# A nanobody interface on an actinomycete winged helix protein

The target is a winged helix DNA-binding domain-containing protein from Actinomycetes, possibly a single domain of it: MGSDARFDESIHAPTRLRLCALLRPVDYAEFSTITATLAVSEANLSKTIKNLVDLGYVATSKETSPDRPDSRRRTNVSLTGRGRLAFDRHLAALQDLADSSRVDAIPTAPPPVP

The starting binder is a nanobody (VHH) of 122 residues: QVQLQESGGGLVQAGGSLRLSCAASGSTDSIDIMGWYRQAPGKEREFVATIVNERFTDYADSVKGRFTISRDNAKNTVYLQMNSLKPEDTAVYYCAVANYGNIRDPETYPYWGQGTQVTVSS

Predicted structure:
């Protein structure tokens, strides 16, 4: 497990969480690749990215596409160092929750004495 | 509060090389984005190159293949290696840092250096 576990409500929303998970193992991902991979609308992804940028978790680079002068610009999306740390802590918190639900047989401890 | 100090500018003939440095000091514990912009006389400040953390780099099309950005996080310093310089590269080069945002948008950057002059003669 990484650093200290800390549940982060701001990235637990389904699309935000999936975006962070997609970005975590790579240096960046293109907007169109993200929409295809997560099967989300461009509007939903755009709003999700904006929210994560506002939180300080994401950086973007918006490029002009020379192949499509009348189409949308390309956007590359990357987790910041803060975003990576927040996601790692959040994932650790989720793992702790999962581990407590799968407790193996544990020797009986004596009851606490007041 | 972050202070930025650029160095390495100068006069060089076309085809030459320069290496710019920018040292960050002050409250530097969360600088994720470090980059270079330039401004020629009478023109708007334009994006040159940016590095996010130590891995994601992005360059303006006009400098790809000639310029290389890198950083040393232990020294909080970003570098711009400029090779095959052209007269069109003549400008004041500014270092900029940010924590998040669109790395190609100058409004993303709350902290800027004073600038260093690069002059490329033919």
């Amino acid at each position: 497990m990484g650093s200290d576990a800390r549940f982060d409500e701001s990235i637990h929303a389904p699309t935000r969480l999936r975006l962070c998970a997609l970005l975590r193992p790579v240096d960046y991902a293109e907007f169109s690749t993200i929409t295809a991979t997560l099967a989300v609308s461009e509007a939903n992804l755009s709003k999700t990215i904006k929210n994560l940028v506002d939180l300080g978790y994401v950086a973007t680079s918006k490029e002009t596409s020379p192949d499509r002068p009348d189409s949308r610009r390309r956007t590359n999306v990357s987790l910041t160092g803060r975003g990576r740390l927040a996601f790692d802590r959040h994932l650790a918190a989720l793992q702790d929750l999962a581990d407590s639900s799968r407790v193996d047989a544990i020797p009986t401890a004596p009851p606490p004495v007041p | 509060q972050v202070q930025l100090q650029e160095s390495g500018g100068g006069l060089v003939q076309a085809g030459g090389s320069l290496r710019l440095s920018c040292a960050a000091s002050g409250s530097t514990d969360s600088i994720d984005i470090m980059g270079w912009y330039r401004q020629a006389p009478g023109k708007e400040r334009e994006f040159v190159a940016t590095i996010v953390n130590e891995r994601f780099t992005d360059y303006a099309d006009s400098v790809k293949g000639r310029f290389t950005i890198s950083r040393d996080n232990a020294k909080n310093t970003v570098y711009l290696q400029m090779n095959s310089l052209k007269p069109e590269d003549t400008a004041v080069y500014y270092c900029a840092v940010a924590n998040y945002g669109n790395i190609r948008d100058p409004e993303t950057y709350p902290y800027w250096g004073q600038g260093t002059q690069v002059t490329v003669s033919s």

The site centres on two target strands, Val58 to Thr60 and Val77 to Leu79. Around them lie a helix bearing Val53, a helix beginning at Gly81, and loops carrying Asp27, Tyr28 and Ser61 to Thr64. The nanobody's CDR1 sits by Ala59 and Thr80, its CDR2 reaches toward Tyr28, and its CDR3 runs alongside Thr60. Both chains are numbered sequentially, with no antibody numbering scheme.

Every structure here is a prediction, and every statement about binding is inferred from those structures without any measurement. Each variant is compared with the working design, meaning the best one so far, which at the outset is the starting nanobody.

## The CDR loops across the strands and their flanks

F56L, in CDR2, gives a large predicted loss. The binder's Phe56 rests against Tyr28, Ser61, Asn76 and Ser78 of the target, and with leucine the complex has no reliable pose. Leucine keeps the hydrophobic character but lacks the flat ring, so it probably covers this broad patch poorly.

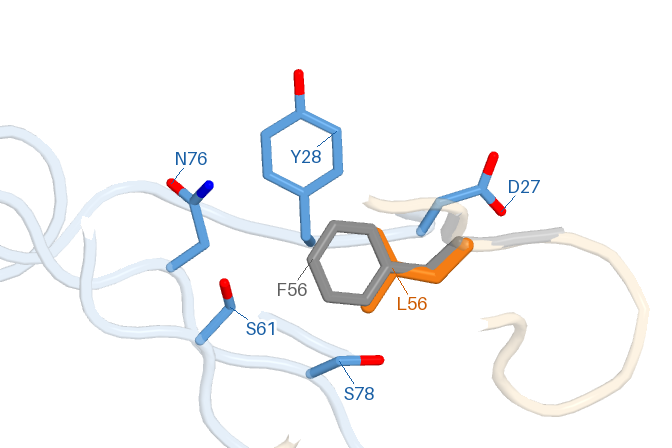
F56L laid onto the earlier design's pose near target Tyr28, Ser61, Asn76 and Ser78, with the old side chain gray, the new one orange and target residues blue. Only one of the repeated predictions is pictured each time, with dashes for its possible hydrogen bonds; the text counts only contacts that most of the models share.

With Y100L, in CDR3, predicted affinity falls sharply. The binder's Tyr100 lies against target Val53 and Gly56, whereas the leucine variant cannot be placed with confidence. Leucine branches close to the backbone and may fit awkwardly against this surface.

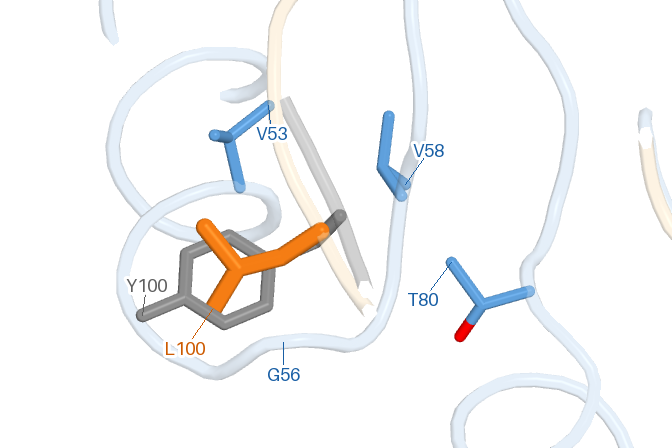
Y100L superimposed on the earlier pose, beside target Val53, Gly56, Val58 and Thr80.

D32P, in CDR1, is predicted to be strongly deleterious. The binder's Asp32 touches target Thr80 and hydrogen bonds to the backbone of Gly81, at the start of a helix, where exposed amide groups generally welcome a carboxylate. Proline has no such side-chain acceptor and also constrains the loop. Either could explain why no dependable pose emerges.

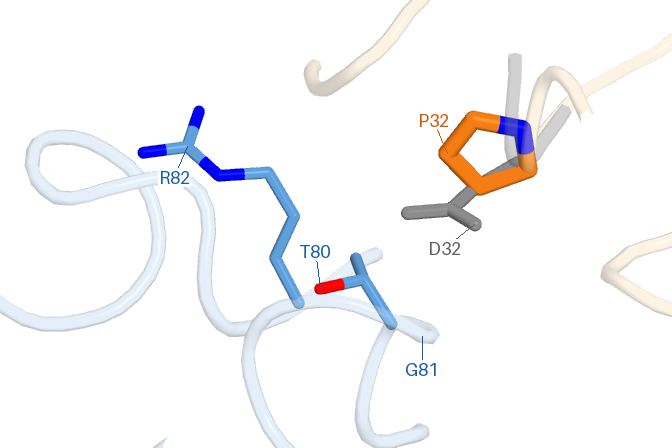
D32P laid onto the earlier pose, next to target Thr80, Gly81 and Arg82.

R104E reverses a charge in CDR3 and is far inferior by the score. The binder's Arg104 hydrogen bonds to target Ser61, while the glutamate variant has no trustworthy binding mode. The mutation removes a long hydrogen-bond donor and may bring an acid uncomfortably near the target's Glu63.

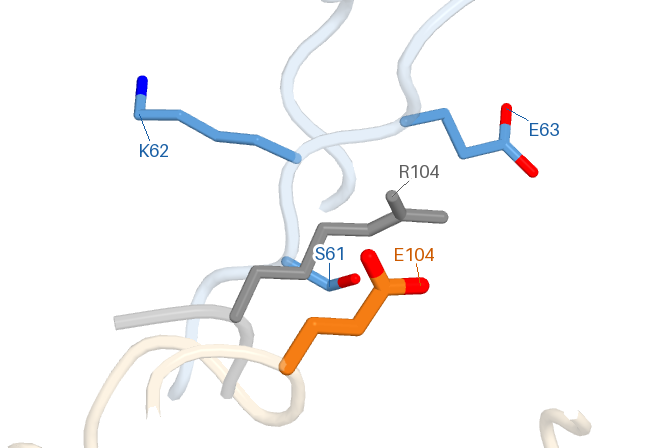
R104E with target Ser61, Lys62 and Glu63.

F56D brings a steep drop in predicted affinity and leaves the docking uncertain. A short, charged side chain replaces the ring that spans target Tyr28, Ser61, Asn76 and Ser78. Lost surface coverage is a likely cause, perhaps compounded by repulsion from the target's Asp27.

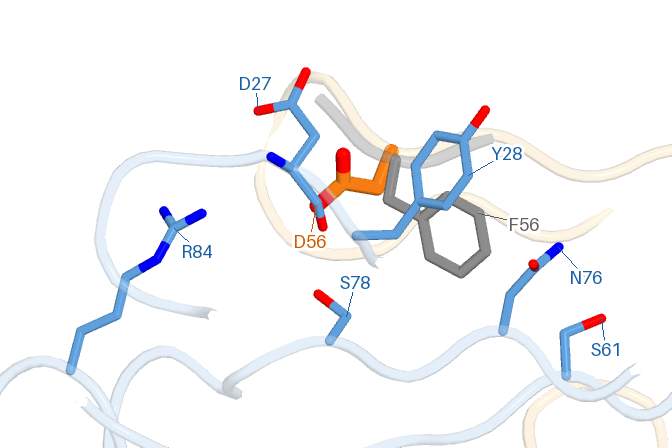
F56D placed on the earlier pose, among target Asp27, Tyr28, Ser61, Asn76, Ser78 and Arg84.

I33F, in CDR1, is also a large predicted loss. The binder's Ile33 sits on Ala59, in one of the target's strands. No convincing complex forms in the model with phenylalanine, which suggests that a ring is hard to accommodate over this small residue.

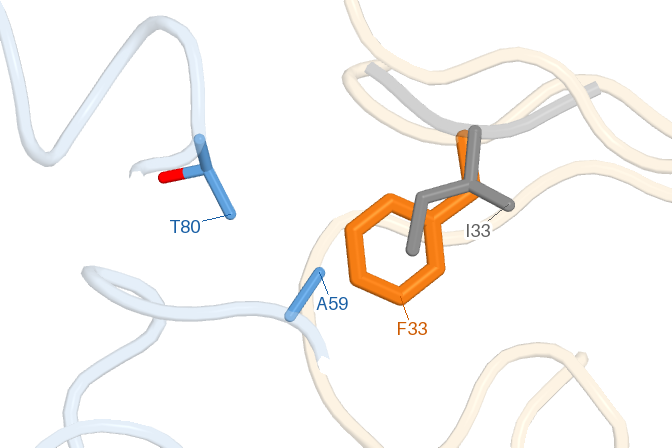
I33F beside target Ala59 and Thr80.

N99L, in CDR3, is predicted to be neutral. The binder's Asn99 only grazes target Gly56 and Thr80, and leucine does the same. With so little contact, the change from polar to hydrophobic apparently matters little. The working design keeps asparagine.

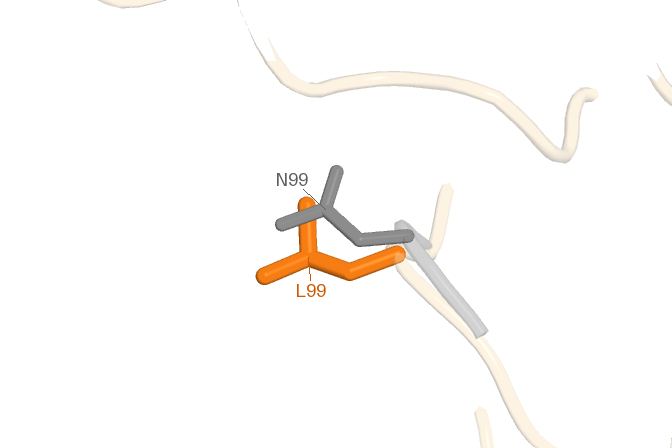
N99L, with no target residue near enough to be drawn.

Predicted affinity falls a long way with I103S. In CDR3, Ile103 makes a backbone-to-backbone hydrogen bond with target Thr60 and nestles against Thr60 and Ser61. Serine could in principle make the same backbone bond, yet the pose becomes unreliable. The branched hydrophobic side chain may be what supports and shields that pairing.

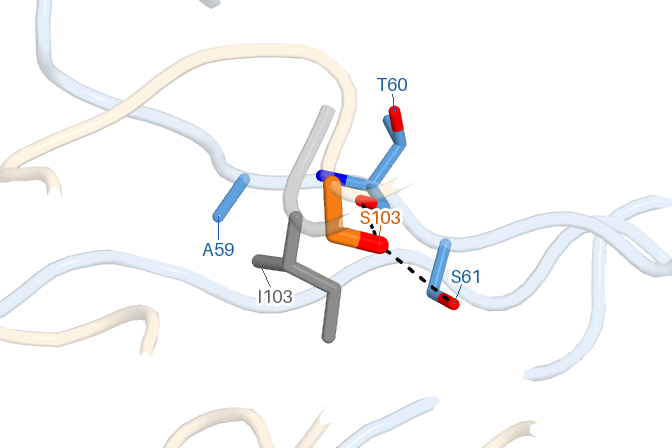
I103S alongside target Ala59, Thr60 and Ser61.

Y100D is much inferior by the score, and no well-defined complex is predicted. Where the binder's tyrosine meets target Val53 and Gly56, aspartate would put a charge against a hydrophobic side chain and backbone carbonyls. It would probably give up water there without finding a good partner.

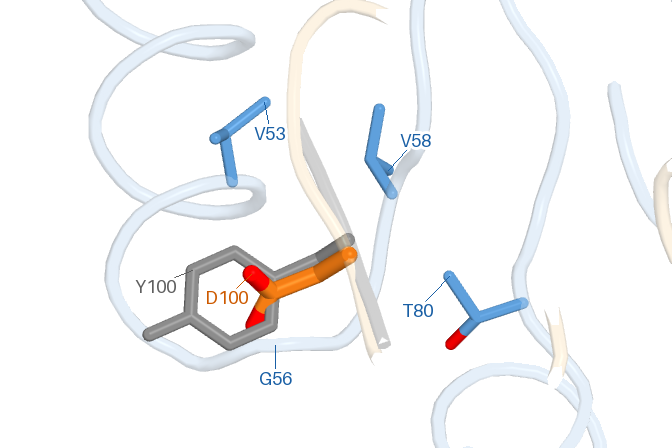
Y100D overlaid on the earlier pose, near target Val53, Gly56, Val58 and Thr80.

D32T produces a large predicted loss, again without a credible pose. Threonine can hydrogen bond, but it is uncharged and has less reach than aspartate. It may be unable to reproduce the binder's hold on the backbone of target Gly81, next to Thr80.

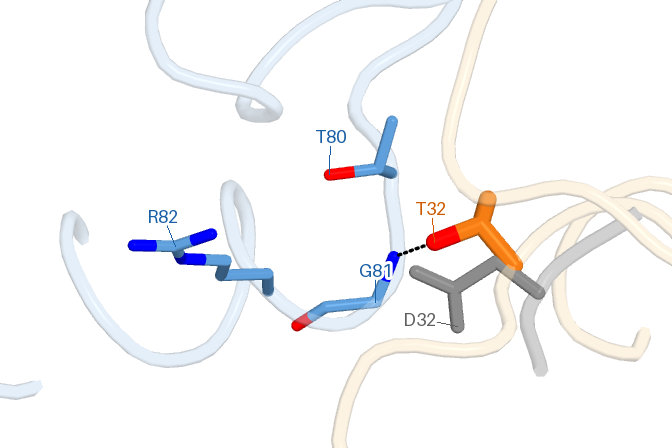
D32T facing target Thr80, Gly81 and Arg82.

I33L is predicted to be highly deleterious. Leucine matches isoleucine in size and hydrophobicity, yet the binder loses its settled position over target Ala59. That single contact does not explain so large an effect, though the shifted branch point could alter the local fit or the shape of CDR1.

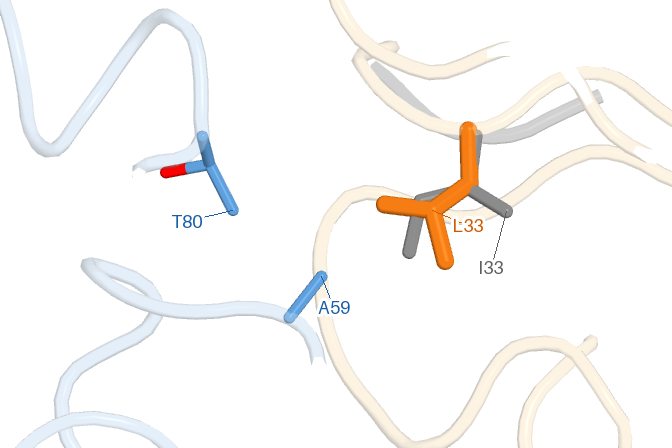
I33L near target Ala59 and Thr80.

Y100S gives a large predicted gain. The binder's serine keeps the contact with target Gly56 and replaces the ring's packing on Val53 with a hydrogen bond to that residue's backbone. Elsewhere, the binder's Asn53 loses its bond to the backbone of target Gly81. A small, neutral hydroxyl plausibly lets CDR3 settle close to the helix and reach a carbonyl, which neither leucine nor a charged aspartate would do well. Y100S is carried into the working design.

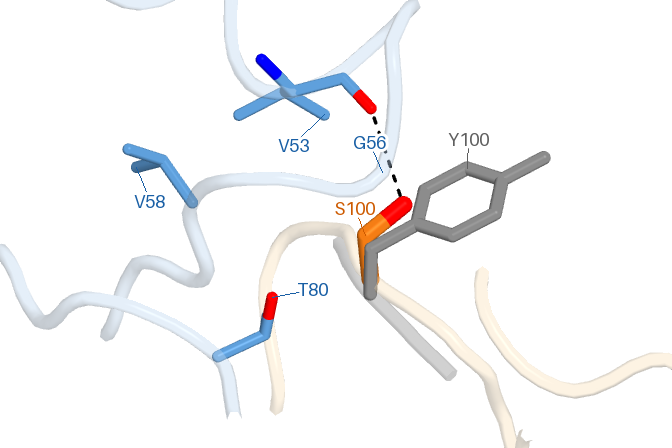
Y100S with target Val53, Gly56, Val58 and Thr80.

## CDR1 at Ala59 and the Gly81 helix

On the Ser100 background, I33R makes predicted affinity fall steeply. Isoleucine's compact contact with target Ala59 gives way to a long, charged side chain, and the binding mode becomes uncertain. Taken with the phenylalanine and leucine results, this suggests that the position depends on isoleucine's particular shape.

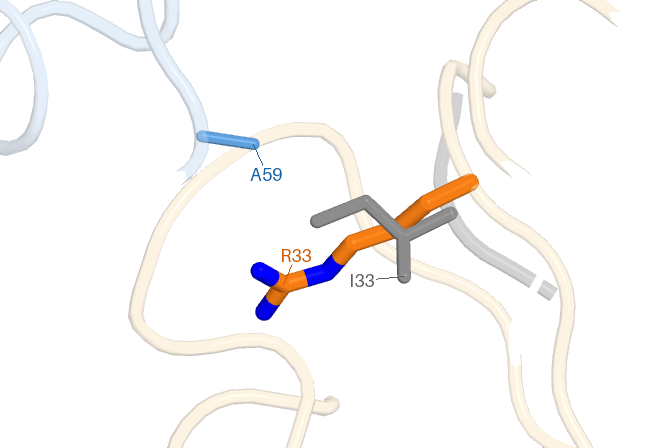
I33R beside target Ala59.

D32N is a clear predicted loss, though the complex keeps a defined pose. In the working design, Asp32 contacts target Thr80 and Gly81 and hydrogen bonds to the backbones of both Gly81 and Arg82. Asparagine retains only the Thr80 contact and the Arg82 bond. The binder's Asn53 picks up a contact with Thr80 and bonds to the backbones of Leu79 and Gly81, but these do not make up the difference. The helix end seems to prefer a full carboxylate, with the similarly shaped amide a partial substitute.

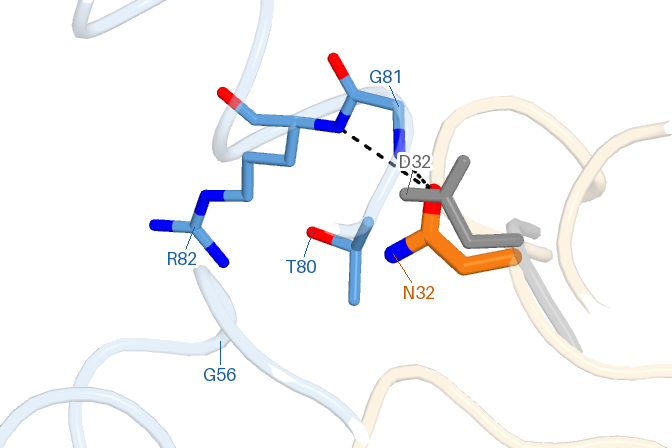
D32N among target Gly56, Thr80, Gly81 and Arg82.

## CDR3 between Val53 and the Lys62 loop

N102Y is predicted to be beneficial, by a clear margin. The binder's Asn102 touches target Lys62 and hydrogen bonds to its backbone. Tyrosine gives up that bond but spreads across Val53, Thr60, Lys62 and Thr64. The binder's Gly101 also gains a backbone pairing with target Val58, and Phe56 reaches Thr60.

There are costs. The binder's Asp32 loses its Gly81 packing and Arg82 bond, its Asp58 loses a bond to target Ser61, and its Arg104 comes near the like-charged target Arg73. The wider coverage by the ring and the longer backbone pairing appear to outweigh these. The working design now carries Ser100 and Tyr102.

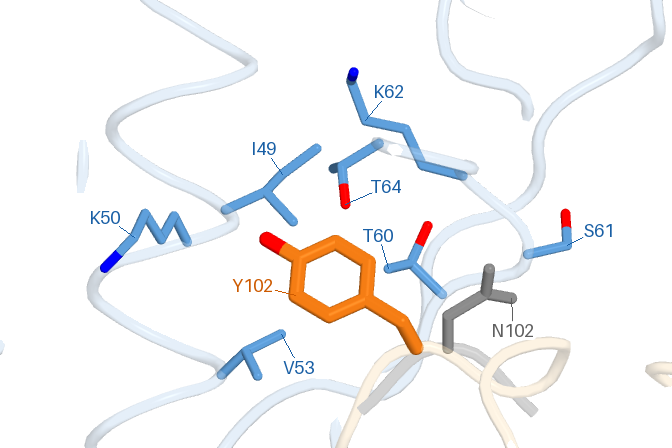
N102Y surrounded by target Val53, Thr60, Lys62, Thr64 and their neighbours.

Y102R is far inferior by the score. Arginine merely brushes target Thr60 and abandons the other surfaces that tyrosine covers. The binder also loses the pairing of Gly101 with Val58 and the contacts of Phe56 and Ile103 with Thr60, although Asp32 and Asn53 add contacts between target Leu79 and Arg82. A flexible cation is probably a poor replacement for a ring here, especially near the target's Lys50 and Lys62.

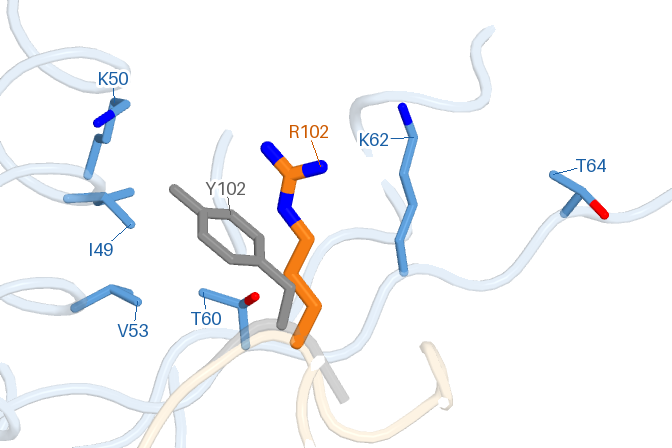
Y102R with target Lys50, Val53, Thr60, Lys62 and Thr64 among the residues drawn.

S100Y, which restores the original residue, leaves predicted affinity about level. With Tyr102 present, the binder's Ser100 touches only target Gly56 and no longer bonds to Val53. Tyrosine contacts both. In CDR2, the backbones of Arg55 and Phe56 gain hydrogen bonds to target Asp27, while Arg55 loses its salt bridge to it. Serine's earlier advantage therefore seems to depend on its neighbours, perhaps because Tyr102 now engages Val53 and seats the loop. Ser100 stays in the working design.

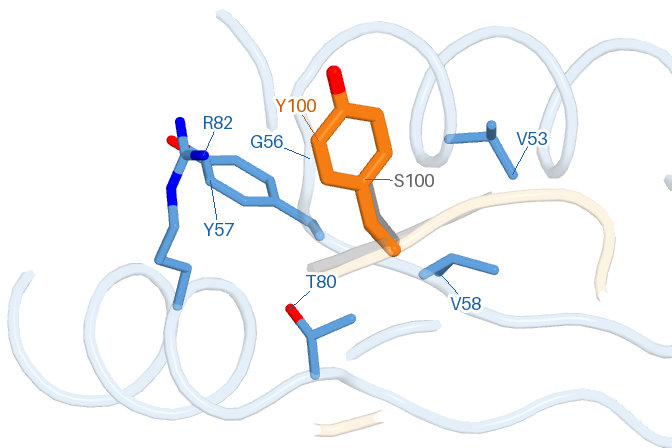
S100Y near target Val53, Gly56, Tyr57, Val58, Thr80 and Arg82.

With Y102Q comes a large predicted loss. Of the surface tyrosine covers, glutamine reaches only target Lys62. The binder's Gly101 again parts from Val58 and Phe56 from Thr60, while Asp32 regains its Gly81 packing and Arg82 bond. The binder's Arg104 moves away from target Arg73, but its Arg55 approaches another positive charge, target Arg84. Since glutamine is neutral, charge is unlikely to be the whole problem with Y102R, and both results point to the value of the ring.

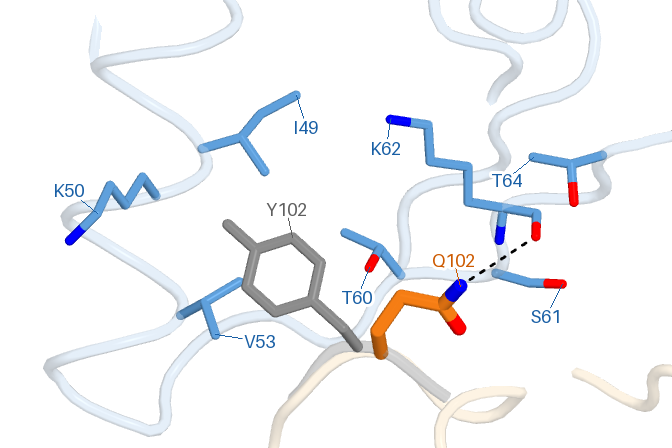
Y102Q amid target Val53, Thr60, Ser61, Lys62, Thr64 and nearby residues.

## CDR2 on the Tyr28 patch

F56H is plainly inferior by the score. In the working design, Phe56 covers target Tyr28, Thr60, Ser61, Asn76, Val77 and Ser78. Histidine keeps Tyr28 and Asn76 and hydrogen bonds to Ser78, but lets go of the rest. The binder's Asn53 gains a bond to the Leu79 backbone and its Asp58 touches Ser61, while the Arg55 salt bridge to Asp27 and the Tyr102 contact with Lys62 disappear. Histidine retains a pose where leucine and aspartate, on the starting background, do not. This suggests that a flat ring matters and that the larger, less polar one fits better.

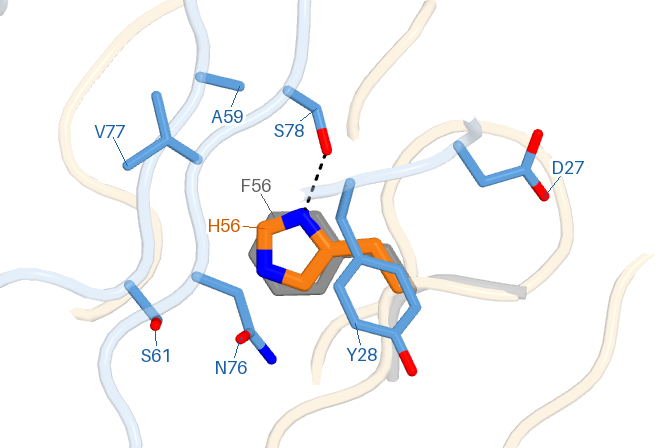
F56H against target Tyr28, Ser61, Asn76, Val77, Ser78 and adjacent residues.

## What the target wants from a binder

The best design overall carries Y100S and N102Y. It is far superior to the start by the score, and its interface is predicted with confidence.

Its sequence is: QVQLQESGGGLVQAGGSLRLSCAASGSTDSIDIMGWYRQAPGKEREFVATIVNERFTDYADSVKGRFTISRDNAKNTVYLQMNSLKPEDTAVYYCAVANSGYIRDPETYPYWGQGTQVTVSS

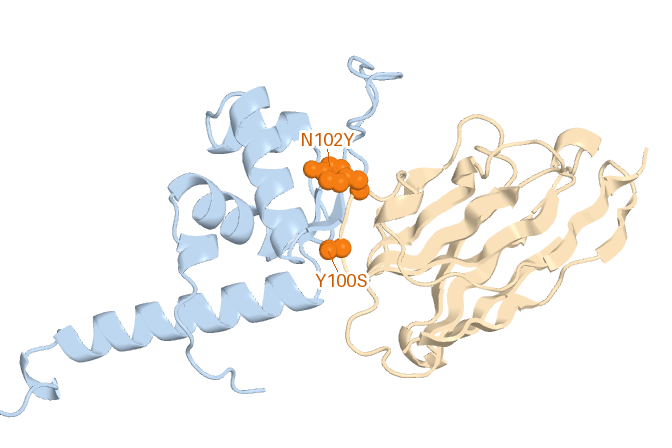
The whole final complex, with the target pale blue, the binder pale orange and the side chains that differ from the start as orange spheres.

The predictions favor a CDR3 that pairs with the edge of the target's strand, Gly101 bonding to the backbones of Val58 and Thr60, and Ile103 to that of Thr60. Position 103 appears to need hydrophobic bulk. Position 102 does best with tyrosine stretching from Val53 to Thr64, ahead of asparagine and well ahead of glutamine or arginine. Once that tyrosine is present, serine and tyrosine serve about equally at position 100. Arg104 forms a salt bridge with target Glu63 in this design and is preferred to glutamate despite the nearby Arg73.

In the other loops, the predictions favor phenylalanine at binder position 56 for the patch around Tyr28, isoleucine at 33 over Ala59, and aspartate at 32 against the start of the Gly81 helix. The binder's Val52 also rests on Ala59 and its Arg55 pairs with Asp27, but no variant tests either. Position 99 is peripheral and accepts leucine without a predicted gain.

The models argue against removing the rings at 56 and 102, putting leucine or aspartate at 100, shrinking 103 to serine, or reversing the charge at 104. They also discourage seemingly conservative swaps such as I33L and D32N, since this surface appears to select for exact shape and charge as well as general chemical class.